Mutations in a nanobody designed against a Bacteroidota acylphosphatase

The target is an acylphosphatase from Bacteroidota, with the sequence: MKTIRIRVTGKVQGVFYRKTAKDRAIELGVTGWVRNEDDGSVTIEATGDPEQLINLVAWCADGPPRAIVEDVKVENIPFQDFPHFMSER

The starting nanobody, numbered sequentially along its chain, is: QVQLQESGGGLVQAGGSLRLSCTASGRGFRPNIMGWFRQAPGKDREFVAAIDWETGRTDNAGSVKGRFTISRDNAKNTVYLQMNSLKPEDTAVYYCAALIVDYDEGNEIYLYWGQGTQVTVSS

Modelled complex:
């Protein structure tokens, strides 16, 4: 397992991005969190196996129907063990 | 810019085998996770298999477990999908997908897709 941080830019707030990301993460079995940022972006931290992580990043590039995803940036971060996937404030 | 080039698709009889290849090429990059998805007509894209580039750990979708094997050649930046005991339901366009570290972009990781290769399994 490894932990990644995903930054999503575009028209990605106010379009149910966090709720839909949480639903997809739970379906995939990924743990972590999703948060809106003050600059209009969305940040996700996610822990999982290769299948779970590549699936989640692929979903992030699509987003929910009303989102306009302009960029998806990923970075490896130190491993974190999350109890489940949460939507953060 | 990094490009993914798939090869190895084609027409095969049920019970047969195919080996797909996907090579990452470009400048200043390193694979992080590479894998395969597939999409049959009228269906959603489906995960098939993935490999962690550093550890070699693999994951397979349940529908292909025991029949498909993912592997890699680090020196060639190439991932393989060995597909055995093929069934008509394996018919799809197979896409290479990769999370790739881009040294020219501050070591950020991006998702790349190949253009797809058709696999058709006849009975």
């Amino acid at each position: 397992m490894k932990t990644i941080r995903i930054r999503v830019t575009g028209k990605v707030q106010g379009v149910f991005y966090r709720k839909t990301a949480k639903d997809r993460a739970i379906e995939l079995g990924v743990t972590g969190w999703v948060r809106n940022e003050d600059d209009g972006s969305v940040t996700i931290e996610a822990t999982g196996d290769p299948e779970q992580l590549i699936n989640l990043v692929a979903w992030c590039a699509d987003g929910p129907p009303r989102a306009i995803v302009e960029d998806v940036k990923v970075e490896n971060i130190p491993f974190q063990d999350f109890p489940h996937f949460m939507s953060e404030r | 810019q990094v490009q993914l080039q798939e090869s190895g698709g084609g027409l095969v009889q049920a019970g047969g085998s195919l080996r797909l290849s996907c090579t990452a090429s470009g400048r200043g990059f390193r694979p992080n996770i590479m894998g395969w998805f597939r999409q049959a007509p009228g269906k959603d894209r489906e995960f098939v298999a993935a490999i962690d580039w550093e550890t070699g750990r693999t994951d397979n979708a349940g529908s292909v477990k025991g029949r498909f094997t993912i592997s890699r050649d680090n020196a060639k930046n190439t991932v393989y999908l060995q597909m055995n005991s093929l069934k008509p339901e394996d018919t799809a366009v197979y896409y290479c997908a990769a999370l790739i570290v881009d040294y020219d972009e501050g070591n950020e990781i991006y998702l790349y897709w190949g253009q797809g290769t058709q696999v058709t399994v006849s009975s």

All structures and binding effects described here are computational predictions, and none has been measured.

The first design puts L99->Y into the nanobody's CDR3 and ranks far lower than the start. L99 rests against the target's I54 and V57, a hydrophobic patch on a helix, whereas the tyrosine variant has no reliable bound pose. A longer, rigid ring with a polar tip probably does not fit the space that leucine fills.

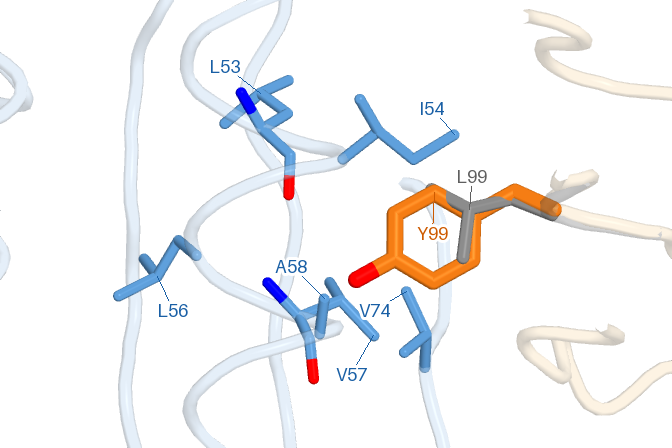
L99->Y laid onto the earlier pose near target I54, V57 and A58, with the old side chain in gray, the new one in orange and target residues in blue. Dashes in these pictures mark polar contacts in a single prediction; some don't hold up in repeat predictions, and the text doesn't count them.

L111->N, also in CDR3, is predicted to weaken binding. Leucine covers the target's V57 and A58, and with asparagine the complex cannot be placed with confidence. The two side chains are similar in size, so polarity is the likely problem: these target side chains offer an amide no hydrogen-bonding partner.

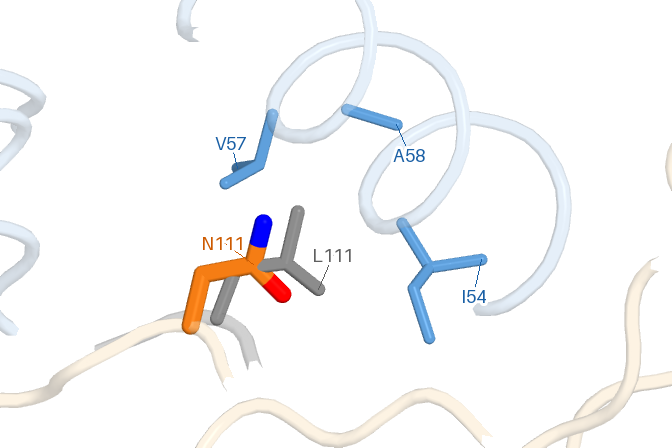
L111->N beside target I54, V57 and A58.

In CDR1, G35->Y is computed to be highly unfavorable. The glycine only grazes the target's I54, and the variant yields no dependable complex. The absence of a side chain here may be what leaves room for I54, in which case a tyrosine would obstruct it.

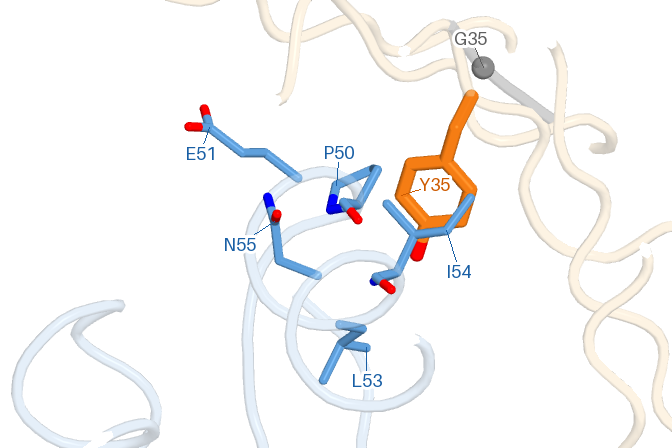
G35->Y overlaid on the earlier pose, near target P50, E51, I54 and N55.

Nearby, I33->V is predicted to be harmless, ranking about level with the start. Valine keeps isoleucine's contacts with the target's P50 and I54. Elsewhere, binder F37 reaches target A58, binder D52 meets target P50, and binder D59 no longer sits close to the like charge of target D49. A slightly smaller branched hydrophobe appears to suffice, but with no net gain I33 stays.

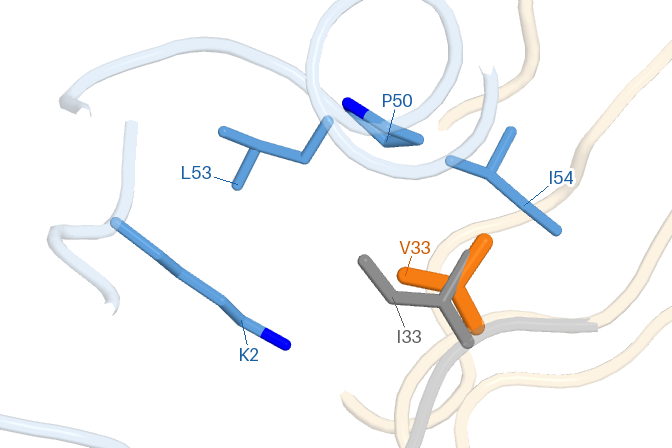
I33->V with target K2, P50, L53 and I54.

The CDR2 charge reversal D59->K ranks lower than the start. The aspartate lies close to the target's acidic D49 and E51, which would seem to suit a lysine. However, it also touches target P50 and E51 and hydrogen-bonds to the E51 backbone, and the lysine variant has no trustworthy pose. That backbone bond, which lysine cannot accept, may be worth more than relief from the repulsion.

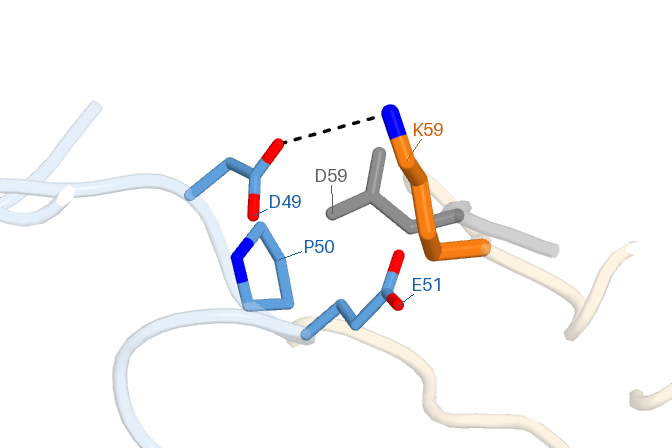
D59->K next to target D49, P50 and E51.

Y110->F, in CDR3, is predicted to be harmful. The tyrosine lies against K73 on a target strand, and removing its hydroxyl leaves the binding pose uncertain. No hydrogen bond to the target is seen for that hydroxyl, so the contacts do not explain the loss.

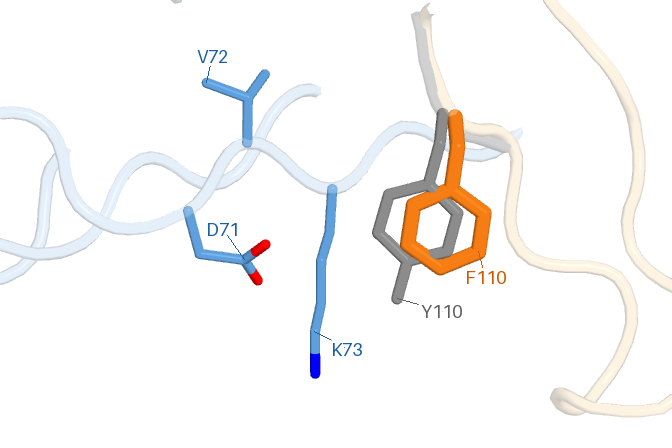
Y110->F beside target D71, V72 and K73.

M34->S, in CDR1, is predicted to be helpful and becomes the running best. Methionine makes no consistent contact with the target, and serine only brushes target I54, but the neighboring binder I33 now also reaches target L53. Position 34 usually points into a nanobody's core, so the benefit may come from a small shift in how the loop sits.

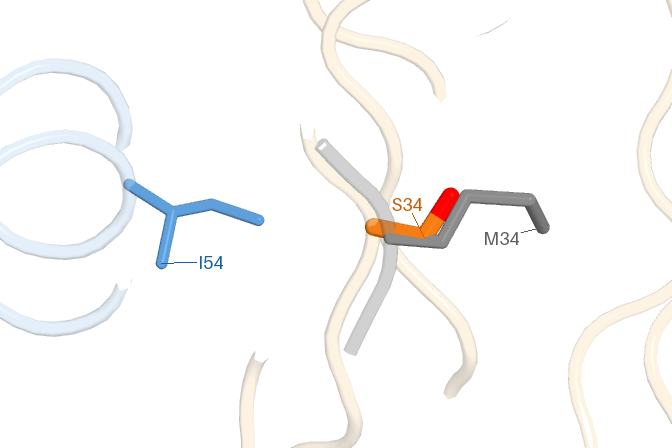
M34->S near target I54.

With S34 in place, the CDR2 mutation A50->N ranks far lower than the running best. The binder's alanine sits against the target's P50, and with asparagine no convincing complex is found. This looks like a tight, nonpolar spot that suits a methyl group better than a larger amide.

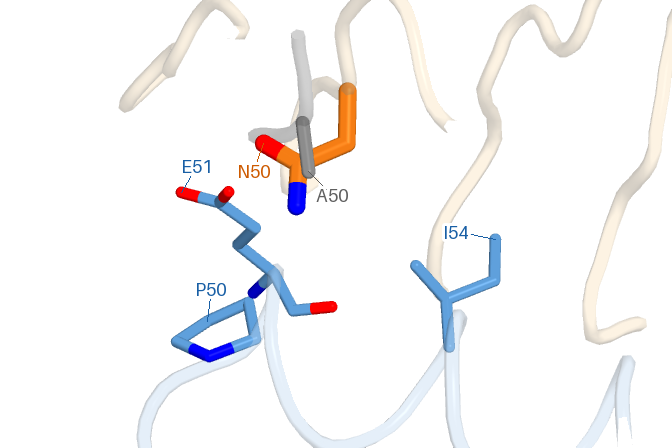
A50->N facing target P50, E51 and I54.

A97->K, at the base of CDR3, is predicted to weaken binding sharply. Alanine makes only glancing contact with the target's I54, and the lysine variant lacks a reliable pose. A long, charged side chain would probably be crowded against the hydrophobic helix face. As at binder G35, a faint contact need not mean there is room to grow.

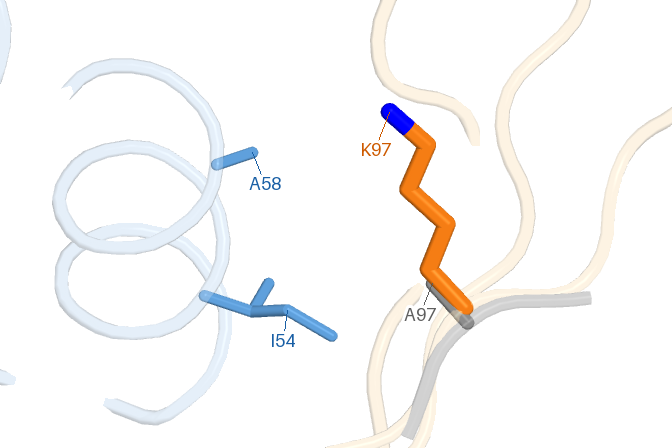
A97->K near target I54 and A58.

G28->N, in CDR1, is computed to be strongly favorable and joins S34 in the running best. Neither glycine nor asparagine holds a contact with the target, so the interface does not account for the gain. One possibility is that replacing a flexible glycine steadies the loop.

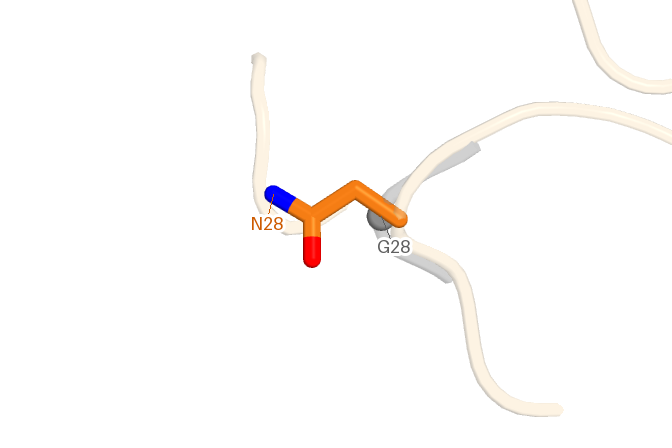
G28->N, with no target residue close enough to be drawn.

On this new background, D59->L ranks far lower. The aspartate still touches the target's E51 and bonds to its backbone, while the leucine variant cannot be docked with confidence. Leucine removes the repulsion from target D49 and E51, but it gives up the hydrogen bond and presumably sets a hydrophobic group in polar surroundings.

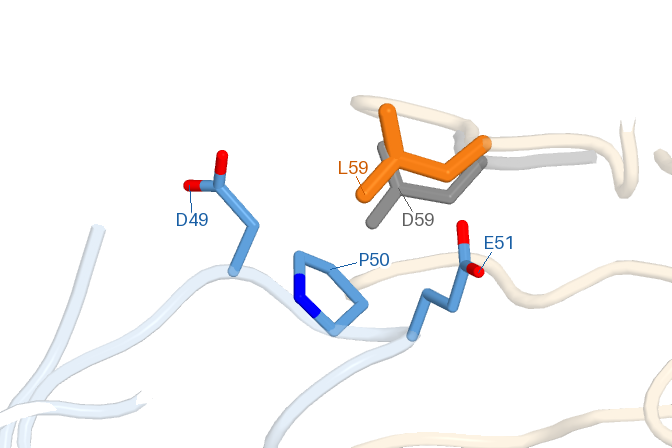
D59->L with target D49, P50 and E51.

Another CDR2 mutation, D52->K, is predicted to be very harmful. D52 forms a salt bridge with the target's K2, and reversing its charge leaves no credible pose. The likely reason is that an attractive pair becomes two positive charges facing each other.

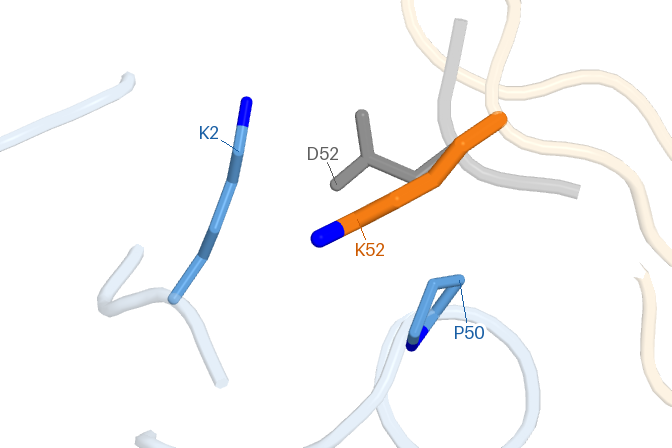
D52->K opposite target K2 and P50.

D59->A is computed to be unfavorable, though the complex keeps a defined pose. Alanine still touches the target's E51 but loses the bond to its backbone. Binder A50, D52 and L99 gain contacts with target E51, P50 and I54, respectively. Meanwhile, binder N32 loses its hydrogen bonds to target K2 and N76, and binder I33 leaves target L53. These changes suggest that the aspartate helps position the whole nanobody.

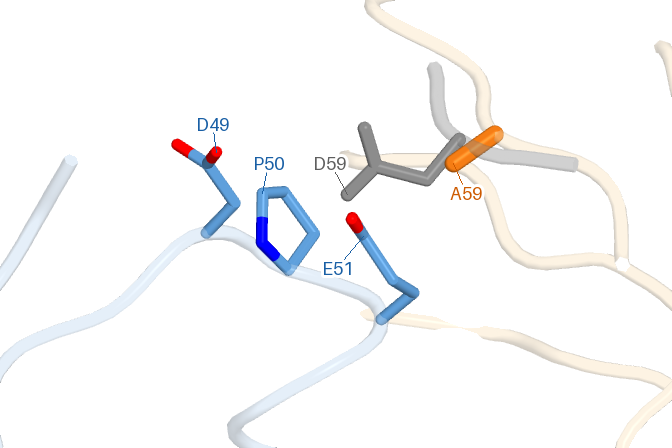
D59->A beside target D49, P50 and E51.

D59->I ranks far lower than the running best, and its pose is unresolved. Like lysine, leucine and alanine, isoleucine has no side-chain acceptor for the backbone of target E51. That shared loss is the simplest explanation for all of them, and hydrophobic bulk may add to the cost for leucine and isoleucine.

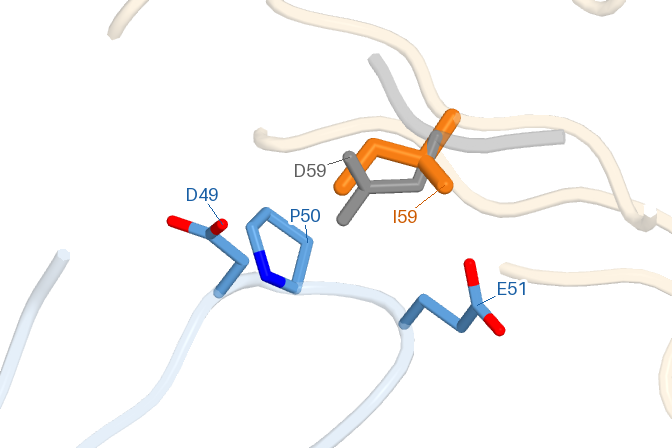
D59->I near target D49, P50 and E51.

Back in CDR3, Y110->L is predicted to weaken binding greatly. Leucine lies against the target's K73 just as tyrosine does, and binder W113 gains a contact with target A58. Nothing in these contacts explains the drop, which shows that keeping the same partner does not guarantee the same result.

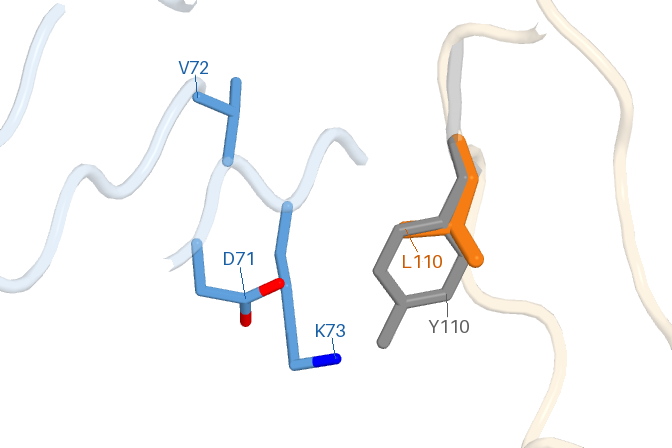
Y110->L with target D71, V72 and K73.

The CDR1 mutation N32->F is predicted to strengthen binding considerably and is carried forward with N28 and S34. Asparagine hydrogen-bonds to the target's K2 and N76, whereas phenylalanine lies against both and also reaches target I4. In addition, binder E54 forms a salt bridge with target K2, binder L99 regains target I54, and binder I109 extends to target N76. The ring probably benefits from covering I4 and the nonpolar stem of K2 while leaving the lysine's charged tip free to pair with acids.

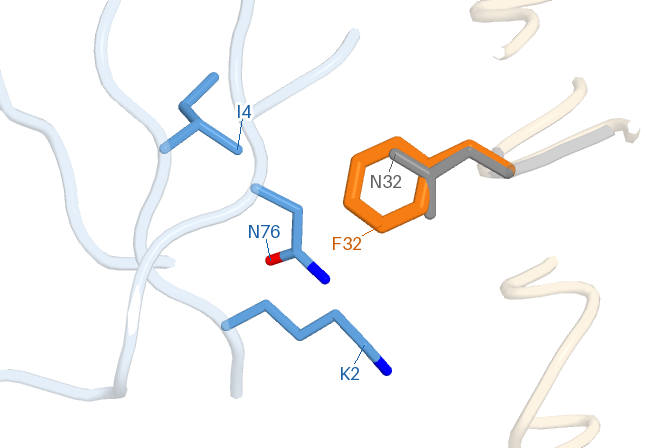
N32->F among target K2, I4 and N76.

Y110->F, now in the presence of F32, is predicted to be harmless and ranks about the same as the running best. The ring keeps its contact with the target's K73, while binder E108 comes near the like charge of target E75. The same mutation is unfavorable in the starting design, so its effect appears to depend on the rest of the binder. Y110 is retained.

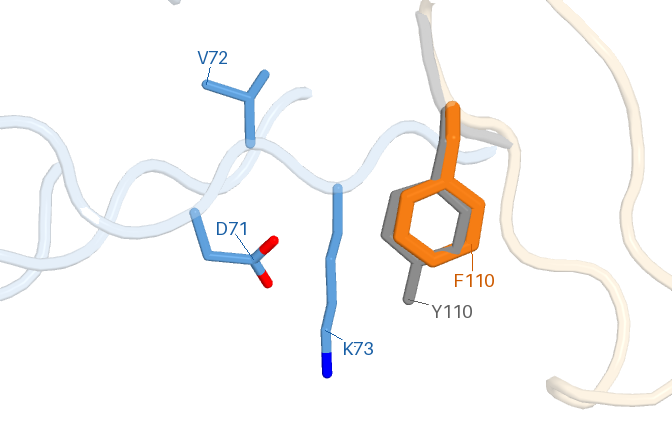
Y110->F on the F32 background, beside target D71, V72 and K73.

Y110->Q is computed to be roughly neutral and is not adopted. Glutamine only skims the target's D71, V72 and K73, and binder L99 loses its contact with target I54. Close packing on K73 therefore seems dispensable on this background. Leucine's poor result comes from a design without F32, so it cannot be compared directly.

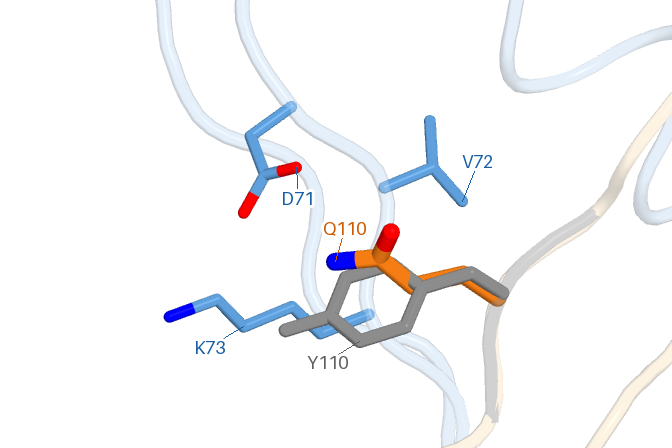
Y110->Q near target D71, V72 and K73.

I109->V, in CDR3, ranks far lower than the running best. Both residues make a backbone-to-backbone hydrogen bond with the target's V74 and rest against that residue, but valine no longer reaches target E75 and N76. Binder Y110 and L111 pick up target V72 and I54, respectively, while binder L99 loses target I54. Isoleucine's extra carbon seems to matter for covering this strand, even with the backbone bond intact.

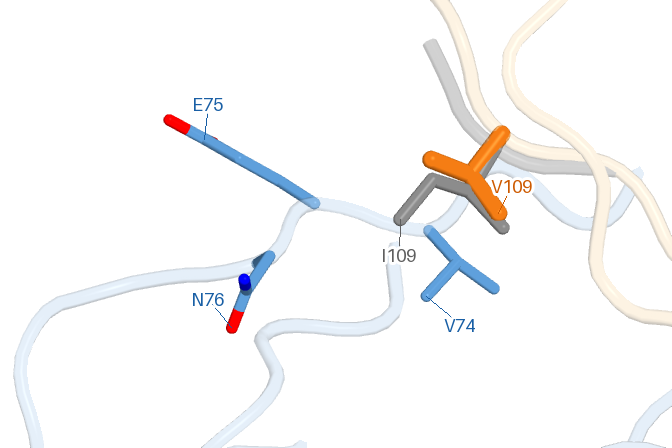
I109->V along target V74, E75 and N76.

The best design overall carries G28->N, M34->S and N32->F. It ranks far higher than the start and has a confidently predicted interface. Its sequence is: QVQLQESGGGLVQAGGSLRLSCTASGRNFRPFISGWFRQAPGKDREFVAAIDWETGRTDNAGSVKGRFTISRDNAKNTVYLQMNSLKPEDTAVYYCAALIVDYDEGNEIYLYWGQGTQVTVSS

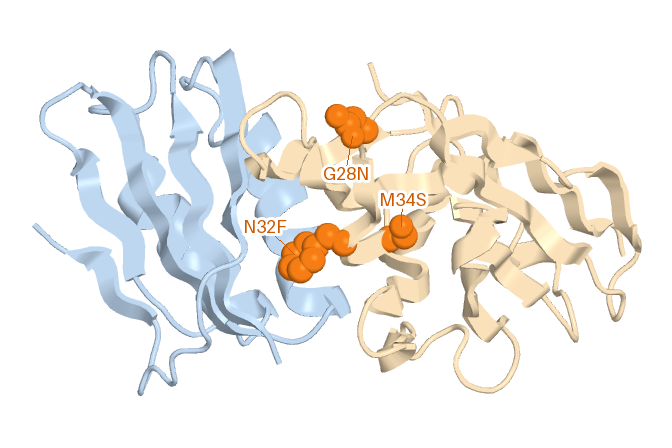
The whole final complex, with the target in pale blue, the binder in pale orange and the side chains that differ from the start as orange spheres.

The predictions favor a binder that covers the target's helix around P50, I54, V57 and A58 with well-fitted hydrophobic side chains. Binder I33, L99 and L111 do this, with valine an acceptable substitute at 33, alongside the unvaried framework residues F37 and F47. Binder G35, A50 and A97 are best left small. On the target's strands, the predictions favor phenylalanine at binder position 32, over K2, I4 and N76, and isoleucine at 109, bonded to the V74 backbone and reaching E75 and N76. With F32 present, position 110 accepts tyrosine, phenylalanine or glutamine. Binder N28 and S34 are worth keeping, although their benefit seems indirect.

Around this core, the predictions favor acidic residues facing target K2, supplied by binder D52 and E54, and an aspartate at 59 to bond to the target's E51 backbone despite the nearby negative charges. Binder R45 and R57 form salt bridges with target D62 and D49, respectively, though neither is tested by mutation. The changes predicted to be best avoided are added bulk or polarity against the helix, a positive charge opposite K2, replacement of D59, a shorter side chain at 109 and, at least without F32, leucine at 110.